User: The target is a DUF6438 domain-containing protein from Cytophagia: MKKASIILMVLFFGCKAAQVNTEDARVVYMKKTPCMGTCPNYDISIFSNGNVVLNAREHVGMEGTFNAKLTDDQFASLMEAFESNDFFSYRDSYKSNKTDLPTTTISFKQDGEEKTIVDYDGAPQSLKDLEQKVDDLLELLDWKPVK

The starting antibody Fv, numbered sequentially along each chain, is: VH: QVQLQQSGAELVKPGASVKLSCKASGYNIKSYEMYWVKQRPGQGLEWIGEIYFGNGDTNFNEKFKSKATLTVDKSSSTAYMQLSSLTSEDSAVYYCTRMLNSDYWGQGTLVTVSA VL: DIQMTQSPASLSVSVGETVTITCRASENIFEGLAWYQQKQGKSPQLLVYAADNLADGVPSRFSGSGSGTQYSLKINSLQSEDFGSYYCQHGLFDSVTFGGGTKLEIK

Modelled complex:
């Protein structure tokens, strides 16, 4: 995706820096599903303005829908992690014949393109590290319940 | 913009083989699976198998493992499905798709097996 | 193999009604379920992925829910453009399975 298209995105007004071509666009998404054990079950959405929405279901230490906000430094660090790992070069799915593992679904949007990876088993360690970086936000951020 | 352009309709005789094509454009095909789906007239959707463009790895519905052969040509960005030993049960529309969360489908290819 | 049992097979309903379609898996599929809409003569289109996430451009009157072996697609305030066939689909392990489909007809 071209950096020139960010400049041409003047139609959306109010965009911060180069990372915002729509002020409230979801740029990172991750869902962890249940397994046959105590796997965390949640989804997390990270928006271009740094807002975060968490839907916590099981084994997360909280239950329900929560909001948080990334600092500018946290957001930049997260974007750099996706970019430096060349997220768009990963396979779109990693599967096996095992039947009792959780699935991690992770999405990244950059320059008007979005890729979603379904990671069941056998993903490269760099993708697992990226998934872990997103998962770490659960303990890092100050979560406020949504009413 | 992602496009999946399928080859045209086929009228074939029982016992013959047919090779269907699906040309992909608008994305980095090497990092994606291509799925093939069968739909008989008035019937539901049935998964045939999938192929990874990156290395040609395949995975099949056991029902179709001896019926379908999947290949890719990375230089032309084209996936192929060959159906062998055709019978009237193989008369259907066949779709290629980049299923999952980034949903794009070809327009479908009608195969008619007629004695 | 995981079997997907979709019900009902068909419905005849009026515009403005609320519709629920269900899909039952033969074993836990861990919310790895999608819903597709197929209009007559067209390719399928994704409505919902990961059980409850709406695909881009899908109207908010559609919603997915469920866990374990039981999943549902709900259409609130049905519109005339909503008729067609609906399919659930599982594909998290090394297989892909579609439900038998639900044909939604407008009275």
């Amino acid at each position: 995706m071209k950096k020139a298209s960010i400049i041409l995105m003047v139609l959306f007004f109010g965009c911060k820096a180069a990372q915002v071509n729509t002020e409230d666009a979801r740029v990172v998404y991750m869902k962890k599903t249940p397994c046959m054990g105590t796997c965390p079950n949640y989804d997390i959405s990270i928006f271009s303005n740094g807002n975060v929405v968490l839907n916590a279901r099981e084994h997360v230490g909280m239950e329900g829908t929560f909001n948080a906000k990334l600092t500018d430094d946290q957001f930049a660090s997260l974007m750099e992690a996706f970019e430096s790992n060349d997220f768009f070069s990963y396979r779109d799915s990693y599967k096996s014949n095992k039947t009792d593992l959780p699935t991690t679904t992770i999405s990244f949007k950059q320059d008007g393109e979005e890729k979603t990876i379904v990671d069941y088993d056998g993903a490269p360690q760099s993708l697992k590290d990226l998934e872990q970086k997103v998962d770490d936000l659960l303990e890092l951020l100050d979560w406020k319940p949504v009413k | 913009q992602v496009q999946l352009q399928q080859s045209g309709a086929e009228l074939v005789k029982p016992g013959a083989s047919v090779k269907l094509s699906c040309k992909a454009s608008g994305y980095n095909i090497k990092s994606y699976e291509m799925y093939w789906v069968k739909q008989r007239p008035g019937q539901g959707l049935e998964w045939i198998g999938e192929i990874y463009f990156g290395n040609g790895d395949t995975n099949f519905n056991e029902k179709f493992k001896s019926k379908a052969t999947l290949t890719v040509d990375k230089s032309s960005s084209t996936a192929y499905m060959q159906l062998s030993s055709l019978t009237s049960e193989d008369s259907a529309v066949y779709y290629c798709t980049r299923m999952l969360n980034s949903d794009y489908w070809g327009q479908g290819t009608l195969v008619t097996v007629s004695a | 193999d995981i079997q997907m049992t979709q019900s009902p097979a068909s419905l005849s309903v009026s515009v403005g009604e609320t519709v629920t379609i269900t899909c039952r898996a033969s074993e836990n599929i861990f919310e790895g379920l999608a819903w597709y809409q197929q209009k007559q003569g067209k390719s399928p289109q994704l409505l919902v992925y990961a059980a409850d996430n709406l695909a881009d451009g899908v109207p908010s009157r559609f919603s997915g829910s469920g866990s374990g072996t039981q999943y549902s697609l709900k259409i609130n305030s049905l519109q005339s453009e909503d008729f067609g066939s609906y399919y659930c689909q599982h594909g998290l392990f090394d297989s892909v399975t579609f439900g038998g489909g639900t044909k939604l007809e407008i009275k």

Every structure and binding outcome here is computed, not measured.

What happens with proline in place of VH Ser31 and tryptophan in place of VL Phe93?

Reply: VH Ser31 hydrogen-bonds to target Lys115 and the backbones of Phe88 and Asp92, and touches Ser89. VL Phe93 rests against target Thr99 and Tyr120. The variant is a poorer predicted binder, so the start remains the running best. No reliable pose emerges. Proline may distort the VH loop, but either change could be responsible.

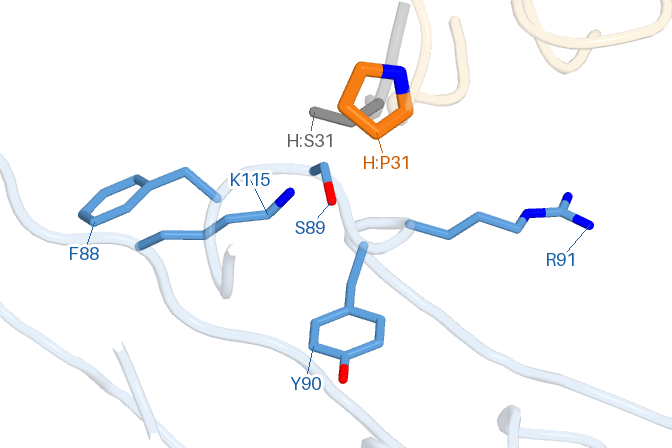
Proline (orange) in place of VH Ser31 (gray), with target residues including Phe88, Ser89 and Lys115 (blue). Throughout, dashed lines are the polar contacts of just the one model drawn; some don't hold up in repeat predictions, and the text doesn't count them.

User: What about phenylalanine in place of VH Tyr52 and aspartate in place of VL Asn53?

Reply: VH Tyr52 lies against target Arg91, while VL Asn53 touches and hydrogen-bonds to target Tyr29. Predicted binding is about the same, and neither change is kept. The variant's placement is too uncertain to explain why.

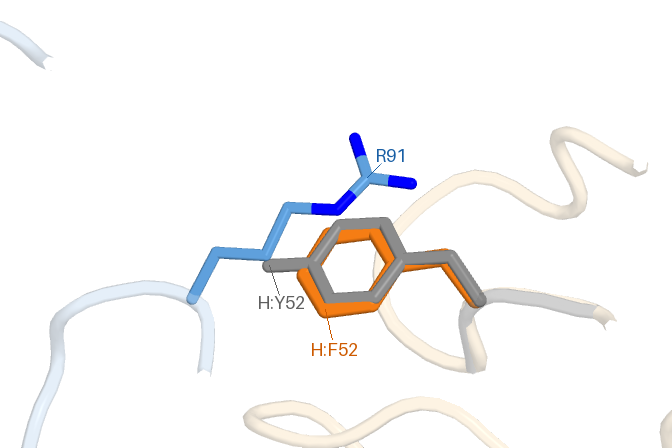
Phenylalanine in place of VH Tyr52, overlaid on the earlier pose with target Arg91.

User: And tyrosine in place of VH Ser31?

Reply: Giving up the serine, with its bonds to target Phe88, Asp92 and Lys115, is computed to be unfavorable here. The new contacts are uncertain, but a large ring may fit badly where a small hydroxyl meets the target's backbone.

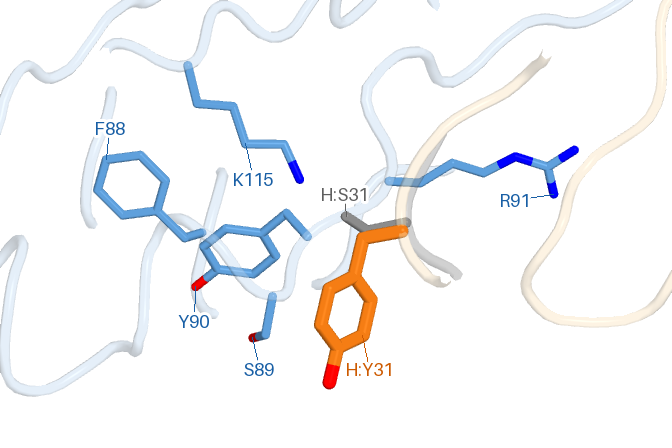
Tyrosine in place of VH Ser31, with target Phe88, Ser89 and Lys115.

User: How about aspartate in place of VH Ser31 and phenylalanine in place of VL Leu92?

Reply: The serine makes those same bonds, and VL Leu92 contacts target Thr103 and Val118. This pair gives a poorer predicted binder, without a dependable pose. A carboxylate may suit nearby backbone carbonyls badly, or the ring may crowd the leucine's site.

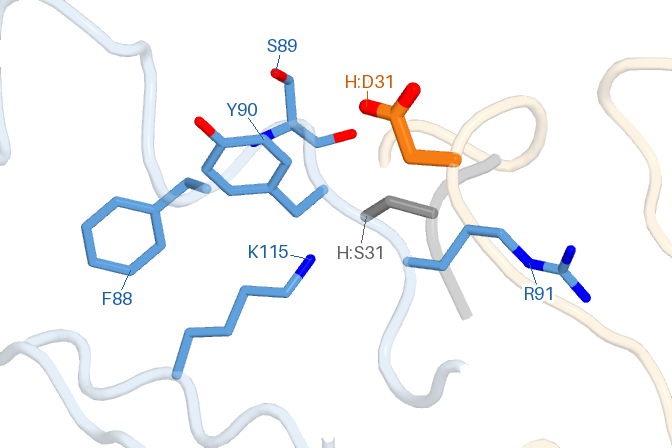
Aspartate in place of VH Ser31, with target Phe88, Ser89 and Lys115.

User: What does isoleucine in place of VH Ser31 do?

Reply: It removes the hydroxyl that reaches target Phe88 and Lys115. The change is computed to be unfavorable, leaving the start as the running best. No trustworthy contacts are available, though a branched, nonpolar side chain plausibly mismatches this polar spot.

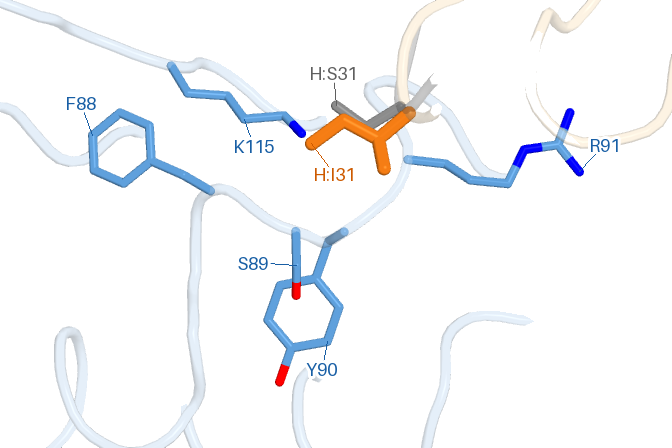
Isoleucine in place of VH Ser31, with target Phe88, Ser89 and Lys115.

User: What about serine in place of VL Phe30 and leucine in place of VL Asn53?

Reply: VL Phe30 covers target Pro34, Cys35 and Met36, and its backbone bonds to Thr33. VL Asn53 bonds to target Tyr29. This variant is a better predicted binder and becomes the running best.

VL Ser30 hydrogen-bonds to target Thr33, Thr103 and the backbones of Leu101 and Thr103, and touches Tyr120. VL Leu53 meets target Tyr29 without a hydrogen bond. Elsewhere, VH Asn101 gains bonds to the target backbone at Asp92 and Thr116, and VL Tyr49 reaches Thr116. Some contacts disappear, including the bond from VH Ser31 to target Lys115. The new polar network may explain the gain, but the leucine could also contribute.

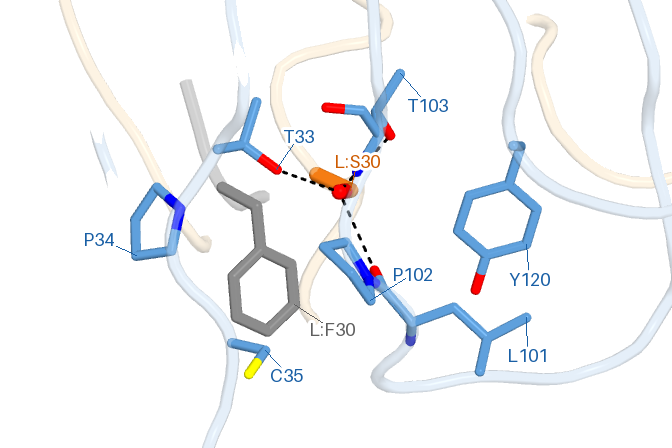
Serine in place of VL Phe30, with target Thr33, Leu101, Thr103 and Tyr120.

User: On that design, what does phenylalanine in place of VH Tyr52 do alone?

Reply: The tyrosine leans on target Arg91. The change is computed to be roughly neutral and is not carried forward. Phenylalanine keeps that contact, suggesting that the ring matters more than the hydroxyl.

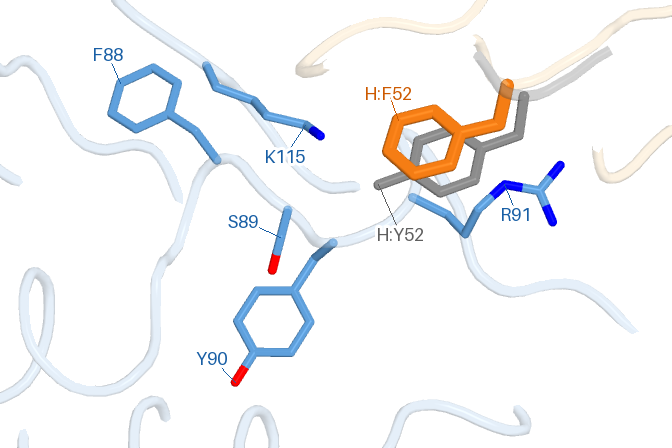
Phenylalanine in place of VH Tyr52, with the earlier binder overlaid on the new pose and target residues including Tyr90 and Arg91.

User: And leucine in place of VH Tyr52 with alanine in place of VL Ser30?

Reply: VH Tyr52 contacts target Arg91, and VL Ser30 bonds to target Thr33, Leu101 and Thr103. The result is a far poorer predicted binder that cannot be placed reliably. Alanine lacks the hydrogen-bonding hydroxyl and leucine lacks the flat ring, so either loss could matter.

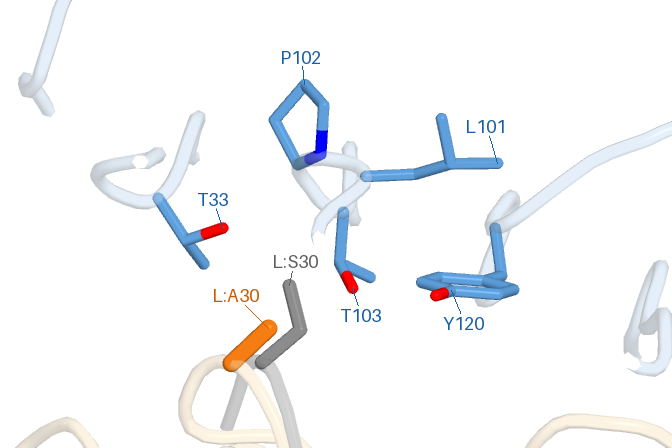
Alanine in place of VL Ser30, overlaid on the earlier pose with target Thr33, Leu101 and Thr103.

User: How does asparagine in place of VH Glu33 fare?

Reply: The glutamate forms a salt bridge with target Arg91. Replacing it is computed to be favorable, and VH Asn33 joins the running best. It holds Arg91 through a hydrogen bond instead. In the starting pose the glutamate also lies near target Asp92, so a neutral amide may keep a useful contact while avoiding repulsion.

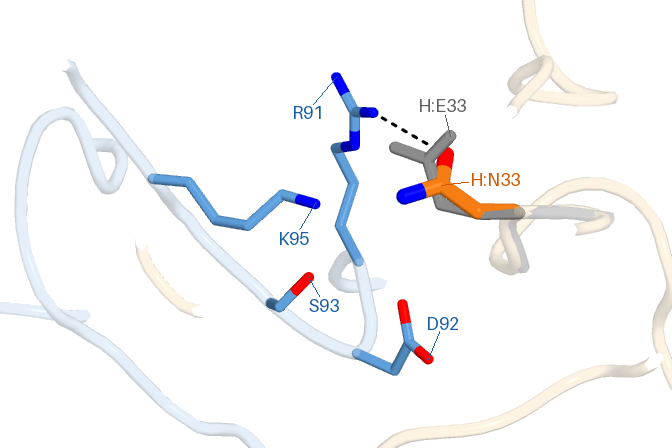
Asparagine in place of VH Glu33, with target Arg91, Asp92, Ser93 and Lys95.

User: What about arginine in place of VH Tyr52?

Reply: The tyrosine ring sits against target Arg91. This change is computed to be strongly unfavorable, so tyrosine stays. The pose is unresolved, but repulsion between the two arginines is a likely reason.

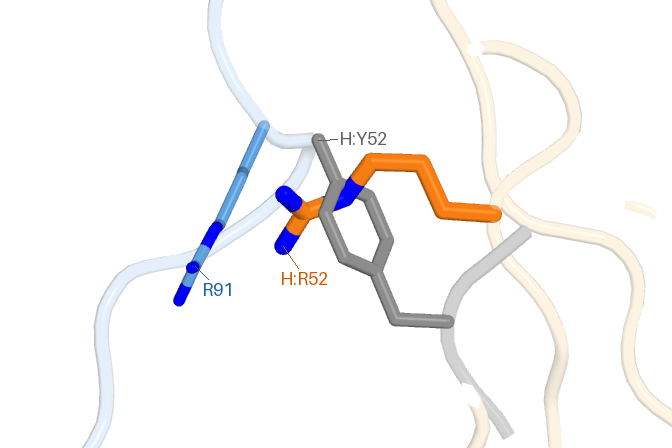
Arginine in place of VH Tyr52, with target Arg91.

User: What follows from isoleucine in place of VH Tyr32 and phenylalanine in place of VH Tyr35?

Reply: VH Tyr32 touches target Asp92 and Lys115, and VH Tyr35 hydrogen-bonds to target Lys95. Together the changes make a much poorer predicted binder, with no settled pose. Losing the first ring, the second hydroxyl or both may be the cause.

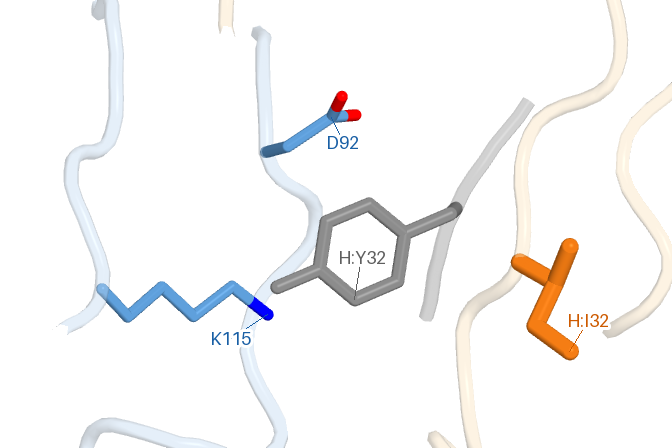
Isoleucine in place of VH Tyr32, overlaid on the earlier pose with target Asp92 and Lys115.

User: And aspartate in place of VL Gly91 with leucine in place of VL Asp94?

Reply: VL Gly91 only grazes target Lys95. VL Asp94 contacts target Ser96 and hydrogen-bonds to Asn97. The pair is computed to be favorable, and both enter the running best.

VL Leu94 lies along target Lys95, Ser96 and Asn97, while VL Asp91 still hardly reaches Lys95. VH Asn101 also settles against target Thr116. Leucine may benefit from the lysine's hydrocarbon stretch, and aspartate from its charge, but their effects cannot be separated.

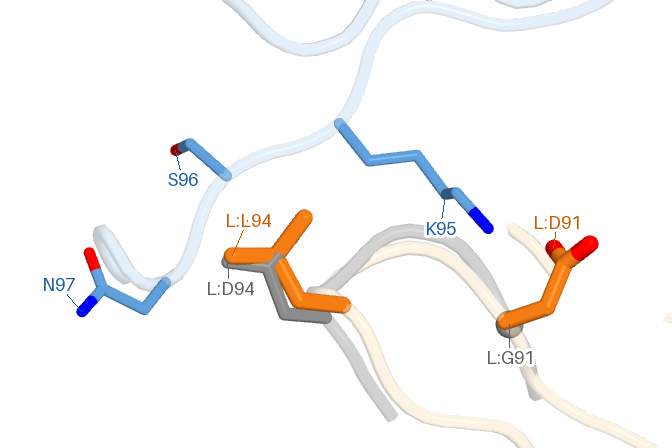
Leucine in place of VL Asp94 and aspartate in place of VL Gly91, with target Lys95, Ser96 and Asn97.

User: How about phenylalanine in place of VL Asp52 and arginine in place of VL Leu94?

Reply: VL Asp52 forms a salt bridge with target Lys31, and VL Leu94 spans target Lys95 to Asn97. This variant is a far poorer predicted binder and is dropped. VL Phe52 touches target Lys31, VL Arg94 touches target Lys95 and Ser96, and VH Ser31 loses a bond to the backbone of target Ser89. The missing salt bridge and a positive charge beside Lys95 are both plausible costs.

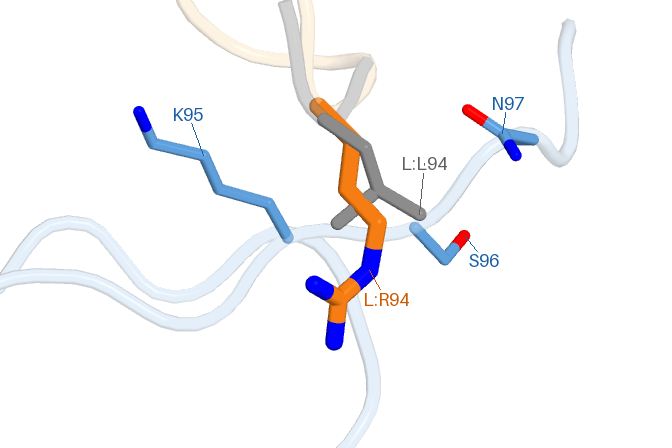
Arginine in place of VL Leu94, with target Lys95, Ser96 and Asn97.

User: What happens with tyrosine in place of VH Ser31 and valine in place of VL Gly32?

Reply: VH Ser31 now bonds to the target backbone at Ser89 and Asp92, while VL Gly32 has no consistent contact. Predicted binding is essentially unchanged, so the running best stands.

VH Tyr31 rests on target Ser89, and VL Val32 meets target Thr103 and Val118. VH Tyr35 loses its bond to target Lys95, and VL Ser30 loses part of its network. Since this tyrosine alone is computed to be unfavorable in the starting design, valine may offset a cost, although the rest of the binder also differs.

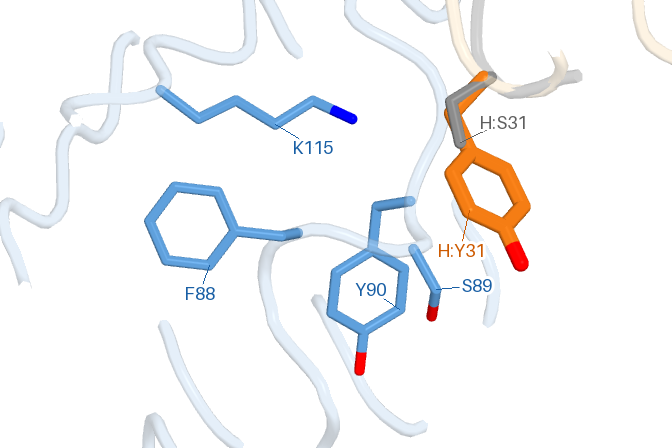
Tyrosine in place of VH Ser31, with target Phe88, Ser89, Tyr90 and Lys115.

User: Which design is best overall?

Reply: It carries VH Asn33 with VL Ser30, Leu53, Asp91 and Leu94: VH: QVQLQQSGAELVKPGASVKLSCKASGYNIKSYNMYWVKQRPGQGLEWIGEIYFGNGDTNFNEKFKSKATLTVDKSSSTAYMQLSSLTSEDSAVYYCTRMLNSDYWGQGTLVTVSA VL: DIQMTQSPASLSVSVGETVTITCRASENISEGLAWYQQKQGKSPQLLVYAADLLADGVPSRFSGSGSGTQYSLKINSLQSEDFGSYYCQHDLFLSVTFGGGTKLEIK

It is a far better predicted binder than the start, and its interface is modelled with moderate confidence.

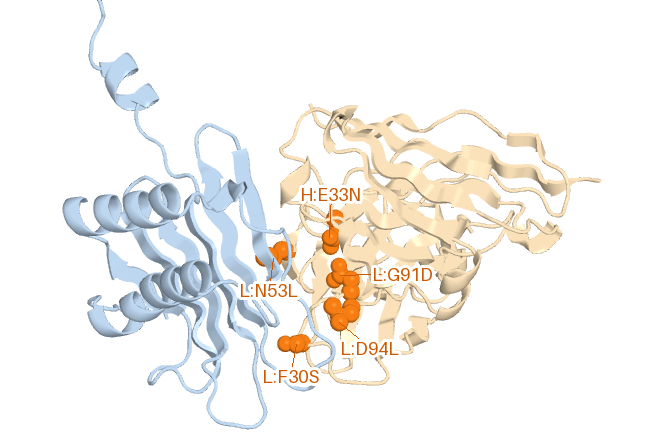
The final complex, with the target pale blue, the binder pale orange and side chains that differ from the start as orange spheres.

User: What does this target want from a binder?

Reply: In VH, the predictions favor a small hydrogen-bonding residue at 31 against the target backbone, a neutral amide at 33 beside target Arg91, and an aromatic ring at 52 on that arginine. They also support keeping VH Tyr32 by target Asp92 and VH Tyr35 by target Lys95, though these are only changed together.

In VL, they favor serine at 30 by target Thr33 and Thr103, an acid at 52 for target Lys31, leucine at 53 on target Tyr29, and aspartate at 91 with leucine at 94 near target Lys95. All these VL preferences come from paired changes.

The predictions argue against tyrosine or isoleucine alone at VH 31 and arginine at VH 52. Less certainly, they disfavor removing the VL Ser30 hydroxyl or placing positive charge beside target Lys95.